Mutational analysis of a nanobody designed against a HEPN domain-containing protein

The target was a HEPN domain-containing protein from Pseudomonadota, possibly a single domain of it. The site was largely helical, combining acidic, basic and hydrophobic side chains with the C-terminal tail.

Target sequence: MTPEALMSKAVRALESARLLLGSGDIDGACNRAYFAMFDAAKAALIELVPDIDPALAKTHSGLISAFSLHLVKGGTLPVEMGRSLNRAHETRQIADYTGDKVSLEQAKVLVEQASLFVETAHARIRAAP

Starting nanobody (VHH): EVQLLESGGGEVQPGGSLRLSCAASGSSFSGDILSWYRQAPGKQREWVSTINAAGFAFYAESVKGRFTISRDNAKNTLYLQMSSLRAEDTAVYYCARRPALRGGKLDSKVYWGQGTLVTVKP

Residues were numbered sequentially along each chain, without an antibody scheme. All structures and binding effects were computed and would need experimental confirmation. Each variant was made from, and compared with, the working design, meaning the best nanobody up to that point.

Owing to A57V/L101D, the complex was predicted to weaken greatly. In CDR3, L101 had rested against target V11, E119 and H122, whereas A57 in CDR2 only grazed target L116. No reliable pose emerged. Aspartate plausibly removed hydrophobic packing and repelled target E119, although its effect was not isolated.

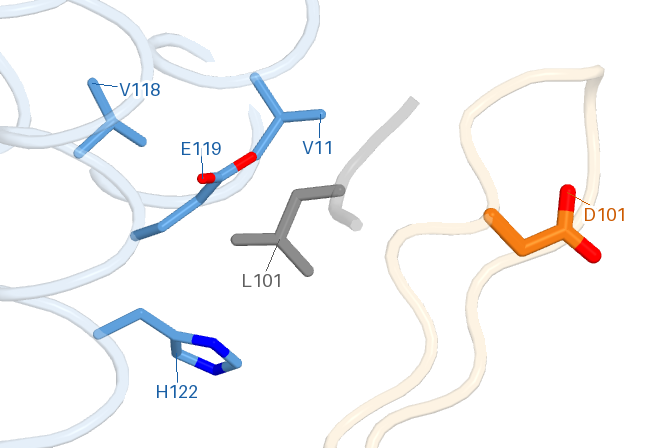
L101D near target V11, V118, E119 and H122, with the variant laid onto the earlier pose (old side chain gray, new orange, target residues blue). Only one of the repeated predictions is pictured each time, with dashes for its possible hydrogen bonds; the text goes by what most predictions agree on, which may be fewer bonds.

Variant F56Y/G104L behaved as a severely compromised binder in the model. F56 in CDR2 had lain against target E112, Q113 and L116, and G104 in CDR3 had skimmed target V11, R12 and E15. The variant could not be placed confidently, perhaps because the added hydroxyl or the bulkier, less flexible loop fitted poorly.

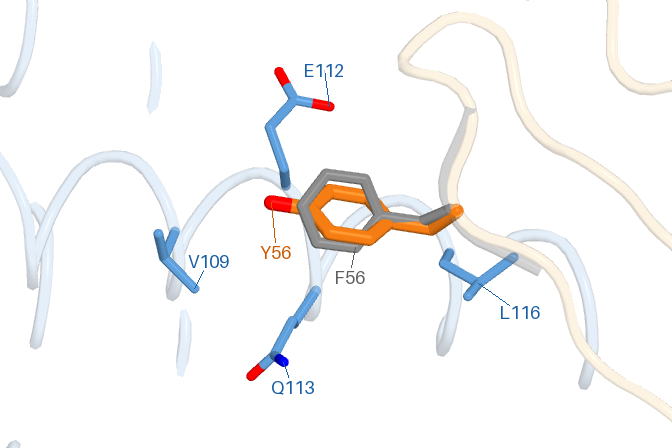
F56Y beside target V109, E112, Q113 and L116, with the variant laid onto the earlier pose.

Following S108D, the nanobody was predicted to bind more strongly. This CDR3 serine had lacked a steady partner, whereas aspartate formed a salt bridge with target R126 and a hydrogen bond to target H122. These gains apparently outweighed the nearby negative charge of target E4, and S108D entered the working design.

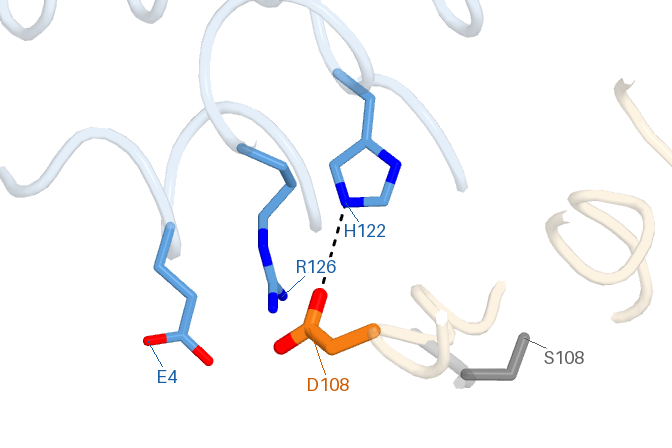
S108D with target E4, H122 and R126.

Scoring F29I suggested much poorer binding. Neither side chain at this CDR1 position made steady target contact. Elsewhere, binder F56 lost target Q113, while binder L101 gained packing against target H122 but lost E119 and a backbone hydrogen bond to R18. The phenylalanine may therefore have supported the binding loops from within.

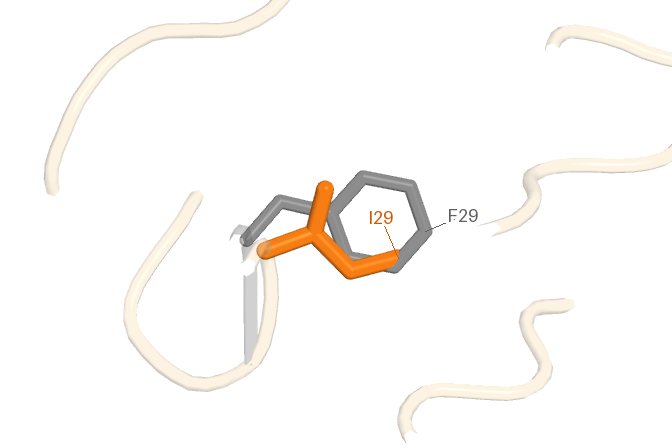
F29I, with the old binder laid onto the new pose and no target residue near enough to draw.

With F56V/G104E, the modelled complex weakened sharply. Binder F56 had covered target E112, Q113 and L116, and binder G104 had brushed target V11, R12 and E15, but the variant had no dependable pose. Valine may have been too short, or glutamate unwelcome near target E15.

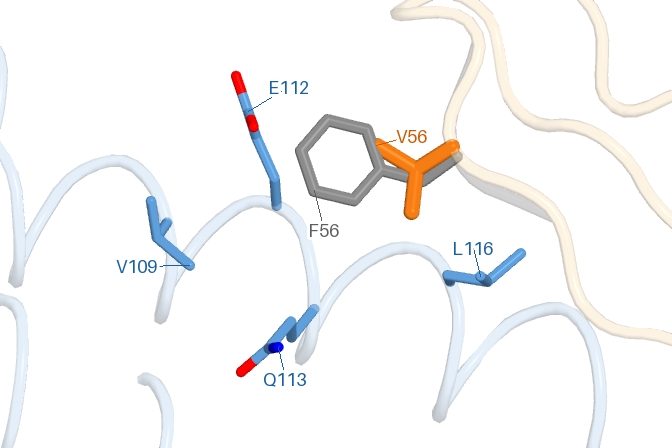
F56V with target V109, E112, Q113 and L116.

Variant N52S/F58A was predicted to be a badly compromised binder. In CDR2, N52 had touched target L116 and hydrogen-bonded to the E112 backbone, while binder F58 had spanned target P78, E80, M81, L116 and T120. No convincing pose remained. Shortening both side chains probably left this mostly hydrophobic patch poorly covered.

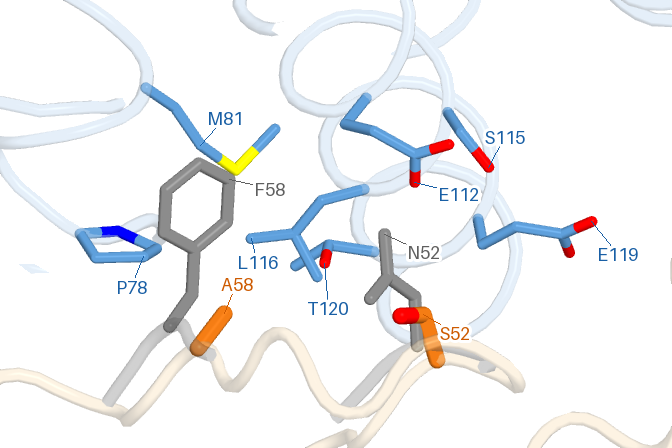
N52S and F58A with target P78, M81, E112, S115, L116, E119 and T120.

Following F58L/A100P, the nanobody was expected to bind far more strongly. L58 kept the phenylalanine's target partners, and CDR3 position 100 made no steady contact before or after. Binder L101 gained packing against target H122, and binder G104 a backbone hydrogen bond to target S8. Hydrogen bonds from binder L101 and D108 to target R18 and H122, respectively, disappeared. Proline may have stiffened CDR3 in a useful shape, or leucine may have fitted better. Both mutations were carried forward.

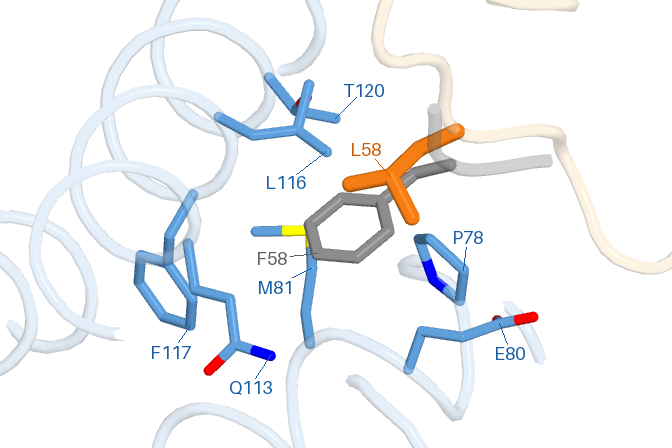
F58L with target P78, E80, M81, Q113, L116, F117 and T120.

Modelling L101I suggested much poorer binding. Leucine had nestled against target V11, E119 and H122, whereas the variant could not be positioned reliably. Because these side chains share size and hydrophobicity, the likely cause was shape: isoleucine branches closer to the backbone.

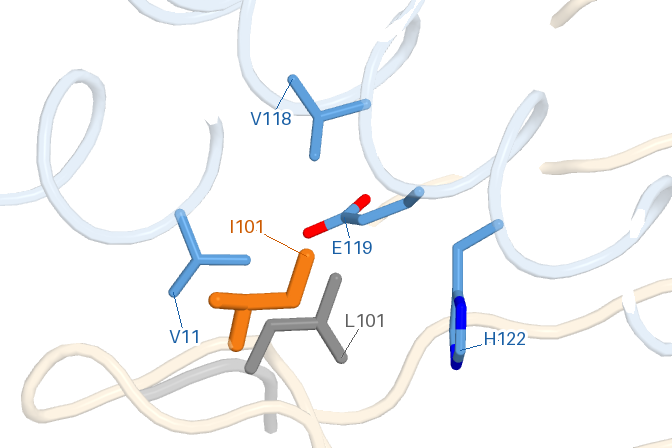
L101I with target V11, V118, E119 and H122.

Owing to N52Y/A57F, the predicted complex became far weaker. In the working design, N52 touched target L116 and hydrogen-bonded to target E119, while binder A57 scarcely reached L116. The new aromatic rings may have crowded CDR2, but there was no trustworthy pose to show this.

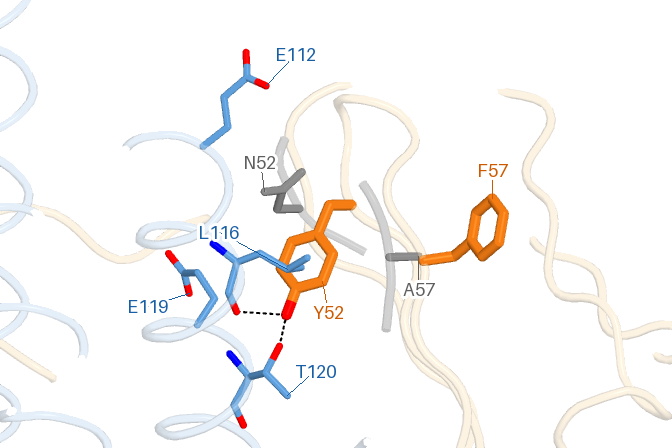
N52Y and A57F with target E112, L116, E119 and T120.

Variant I33F/F56L behaved computationally as a much poorer binder. Position 33 in CDR1 still met target E119, and binder position 56 still met target E112. However, binder L101 lost target E119 and H122, while binder R98 left target A123 to pack against H122 and form a salt bridge with E119. The larger residue at 33 may have displaced CDR3.

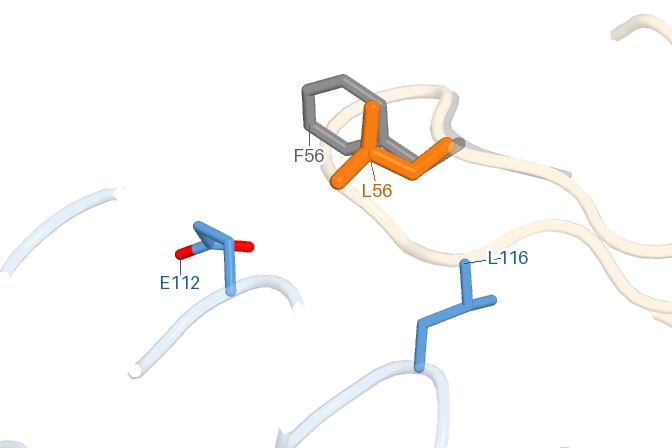
F56L with target E112 and L116.

Following A54Y, the nanobody was predicted to bind much more weakly. This CDR2 alanine had only grazed target E112, and tyrosine packed against it. The added contact did not explain the loss, although shielding a carboxylate from water can be costly.

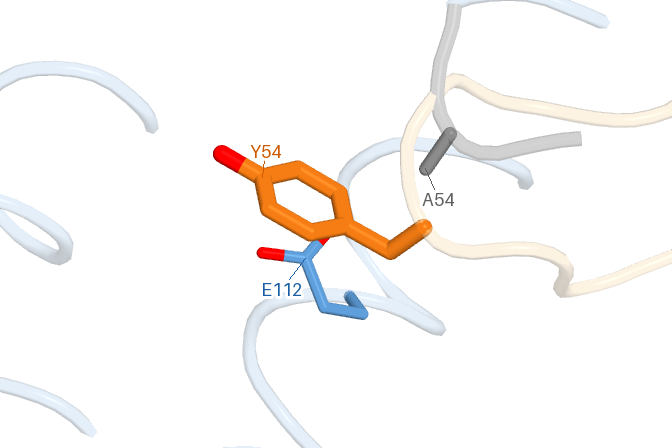
A54Y with target E112.

Scoring I33R/R98G suggested far poorer binding. Binder I33 had leaned on target E119, and R98 in CDR3 on target A123. Although the new arginine might have paired with that glutamate, no reliable pose was found. Crowding at 33 or a loosened CDR3 could have been responsible.

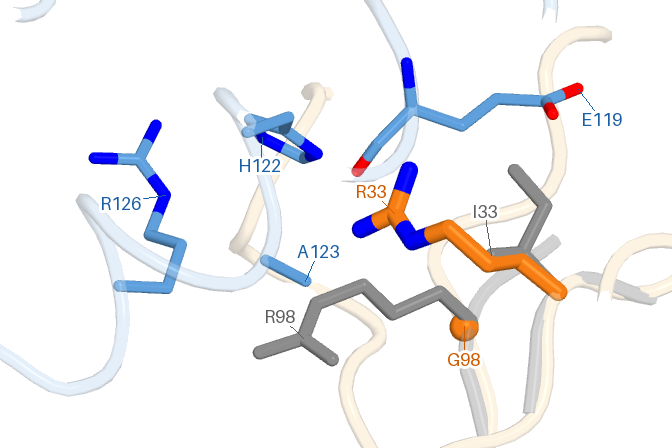
I33R and R98G near target E119, H122, A123 and R126, with the variant laid onto the earlier pose.

With L101I/G103I, the computed complex weakened greatly. I101 retained leucine's partners, while I103 packed against target V11, R12 and E15 in place of glycine's backbone hydrogen bond to E15. Binder G104 lost its bond to target S8, and binder D108 its salt bridge with target R126. New backbone hydrogen bonds from binder L106 and D108 to target H122 and R126 apparently did not compensate. Since L101I had been harmful alone, the role of G103I remained uncertain.

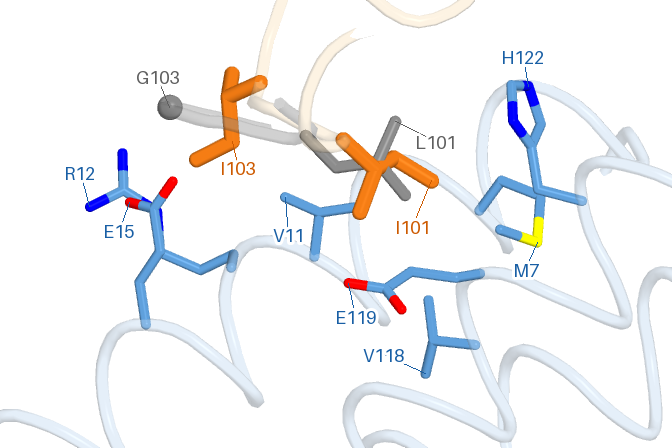
L101I and G103I with target M7, V11, R12, E15, V118, E119 and H122.

Variant F56Y/G104L, now made from the updated working design, was again predicted to be severely compromised. Binder F56 had contacted target E112, and the binder G104 backbone had bonded to target S8. No dependable pose emerged. Leucine may have blocked that close backbone approach, although the tyrosine could also have contributed.

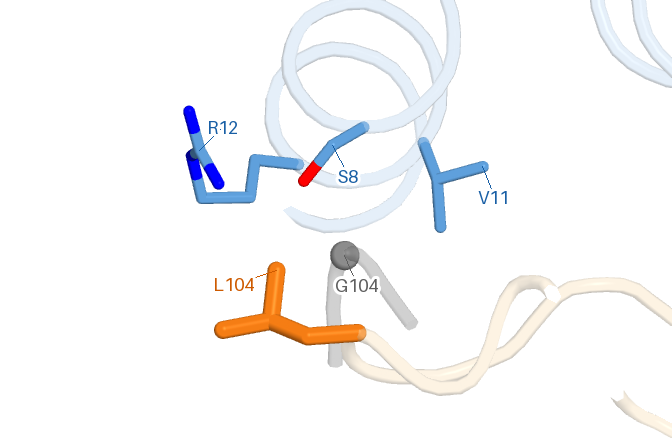
G104L with target S8, V11 and R12.

Following S35I/R102W, predicted binding was much weaker. In CDR1, isoleucine pressed against target A123, which serine had hardly reached. In CDR3, arginine had skimmed target V11 and E15, and tryptophan brushed only E15. Binder R98 gained a hydrogen bond to target H122 but lost A123, and binder N52 lost target L116. The added bulk may have shifted neighbouring contacts.

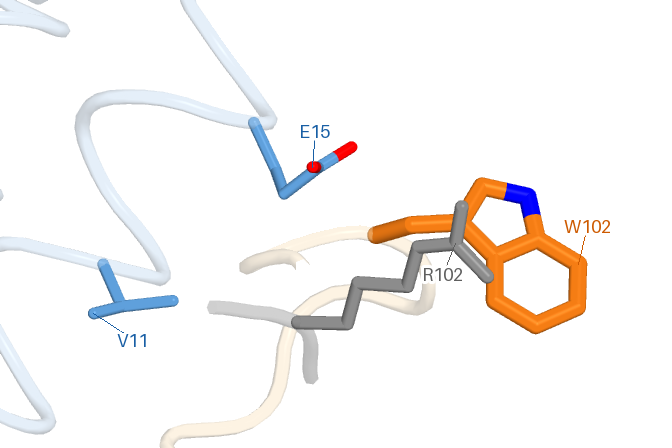
R102W with target V11 and E15.

Scoring F56L/Y59F suggested better binding. Binder L56 reached target L116 as well as E112, while binder position 59 only grazed target P78 with or without its hydroxyl. The leucine pairing was a plausible cause, though not an isolated one, and the result made I33F the likelier problem in I33F/F56L. Both mutations joined the working design.

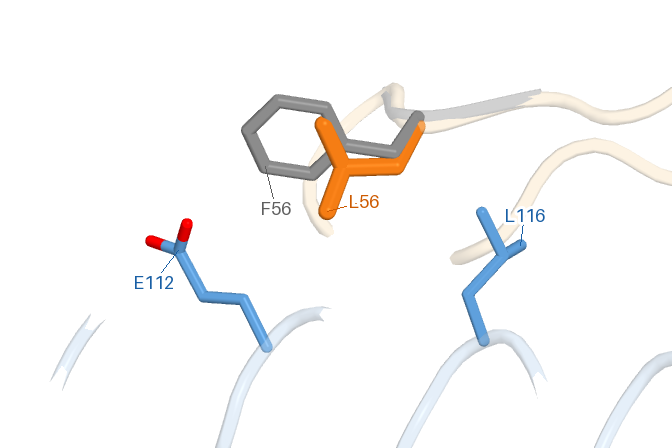
F56L beside target E112 and L116.

Owing to N52S/F59Y, the complex was predicted to weaken greatly. Binder N52 had hydrogen-bonded to target E119, whereas serine merely brushed target L116. The restored tyrosine lightly touched target P78 and E80. Despite new contacts from binder A54, L56 and L101, framework Y37 lost target A123 and A127, and framework R45 lost target P129. The missing bond to E119 may have let the nanobody shift, but the reversion could also have mattered.

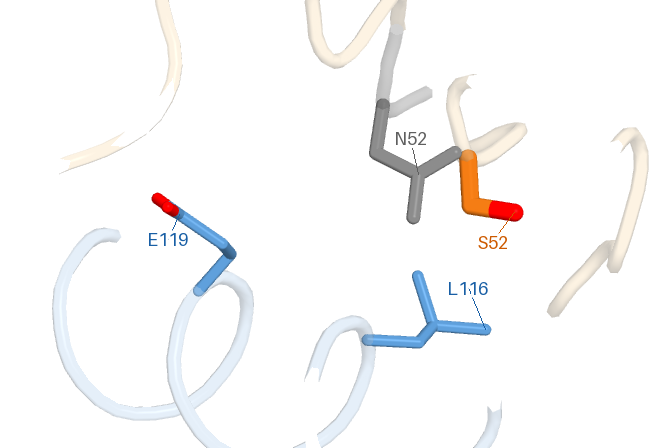
N52S with target L116 and E119.

The best design overall carried F56L/F58L/Y59F/A100P/S108D. It had a confidently modelled interface and was predicted to bind far better than the starting nanobody.

Final sequence: EVQLLESGGGEVQPGGSLRLSCAASGSSFSGDILSWYRQAPGKQREWVSTINAAGLALFAESVKGRFTISRDNAKNTLYLQMSSLRAEDTAVYYCARRPPLRGGKLDDKVYWGQGTLVTVKP

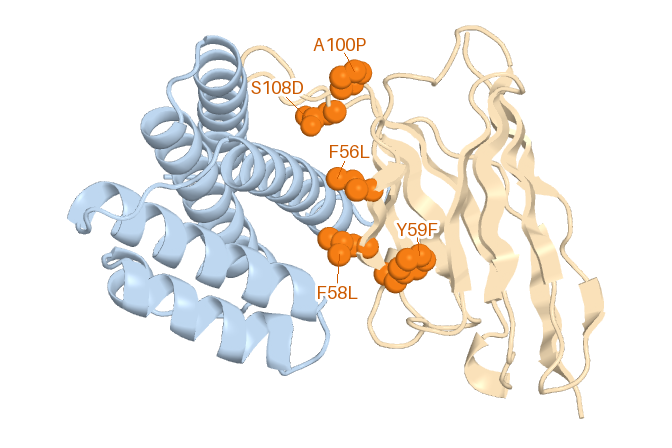
The final complex, with the target pale blue, the binder pale orange and side chains that differ from the start as orange spheres.

For this target, the predictions favored medium-sized hydrophobic side chains in CDR2, with binder L56 and L58 covering the surface around target L116, M81 and P78, and binder I33 and N52 meeting target E119. In CDR3 they favored leucine at 101 against target V11, E119 and H122, aspartate at 108 opposite target R126, and glycines at 103 and 104 with backbones bonded to target E15 and S8. Binder P100 and F59 were favored as parts of paired mutations. Framework Y37, R45, W47 and W112 held the target's C-terminal region, and framework K64 paired with target E80. The predictions argued against isoleucine at binder positions 29 or 101 and tyrosine at 54. Less certainly, because the mutations came in pairs, they also disfavored replacing N52 or those glycines, truncating position 58, and adding bulk at 33 or 35.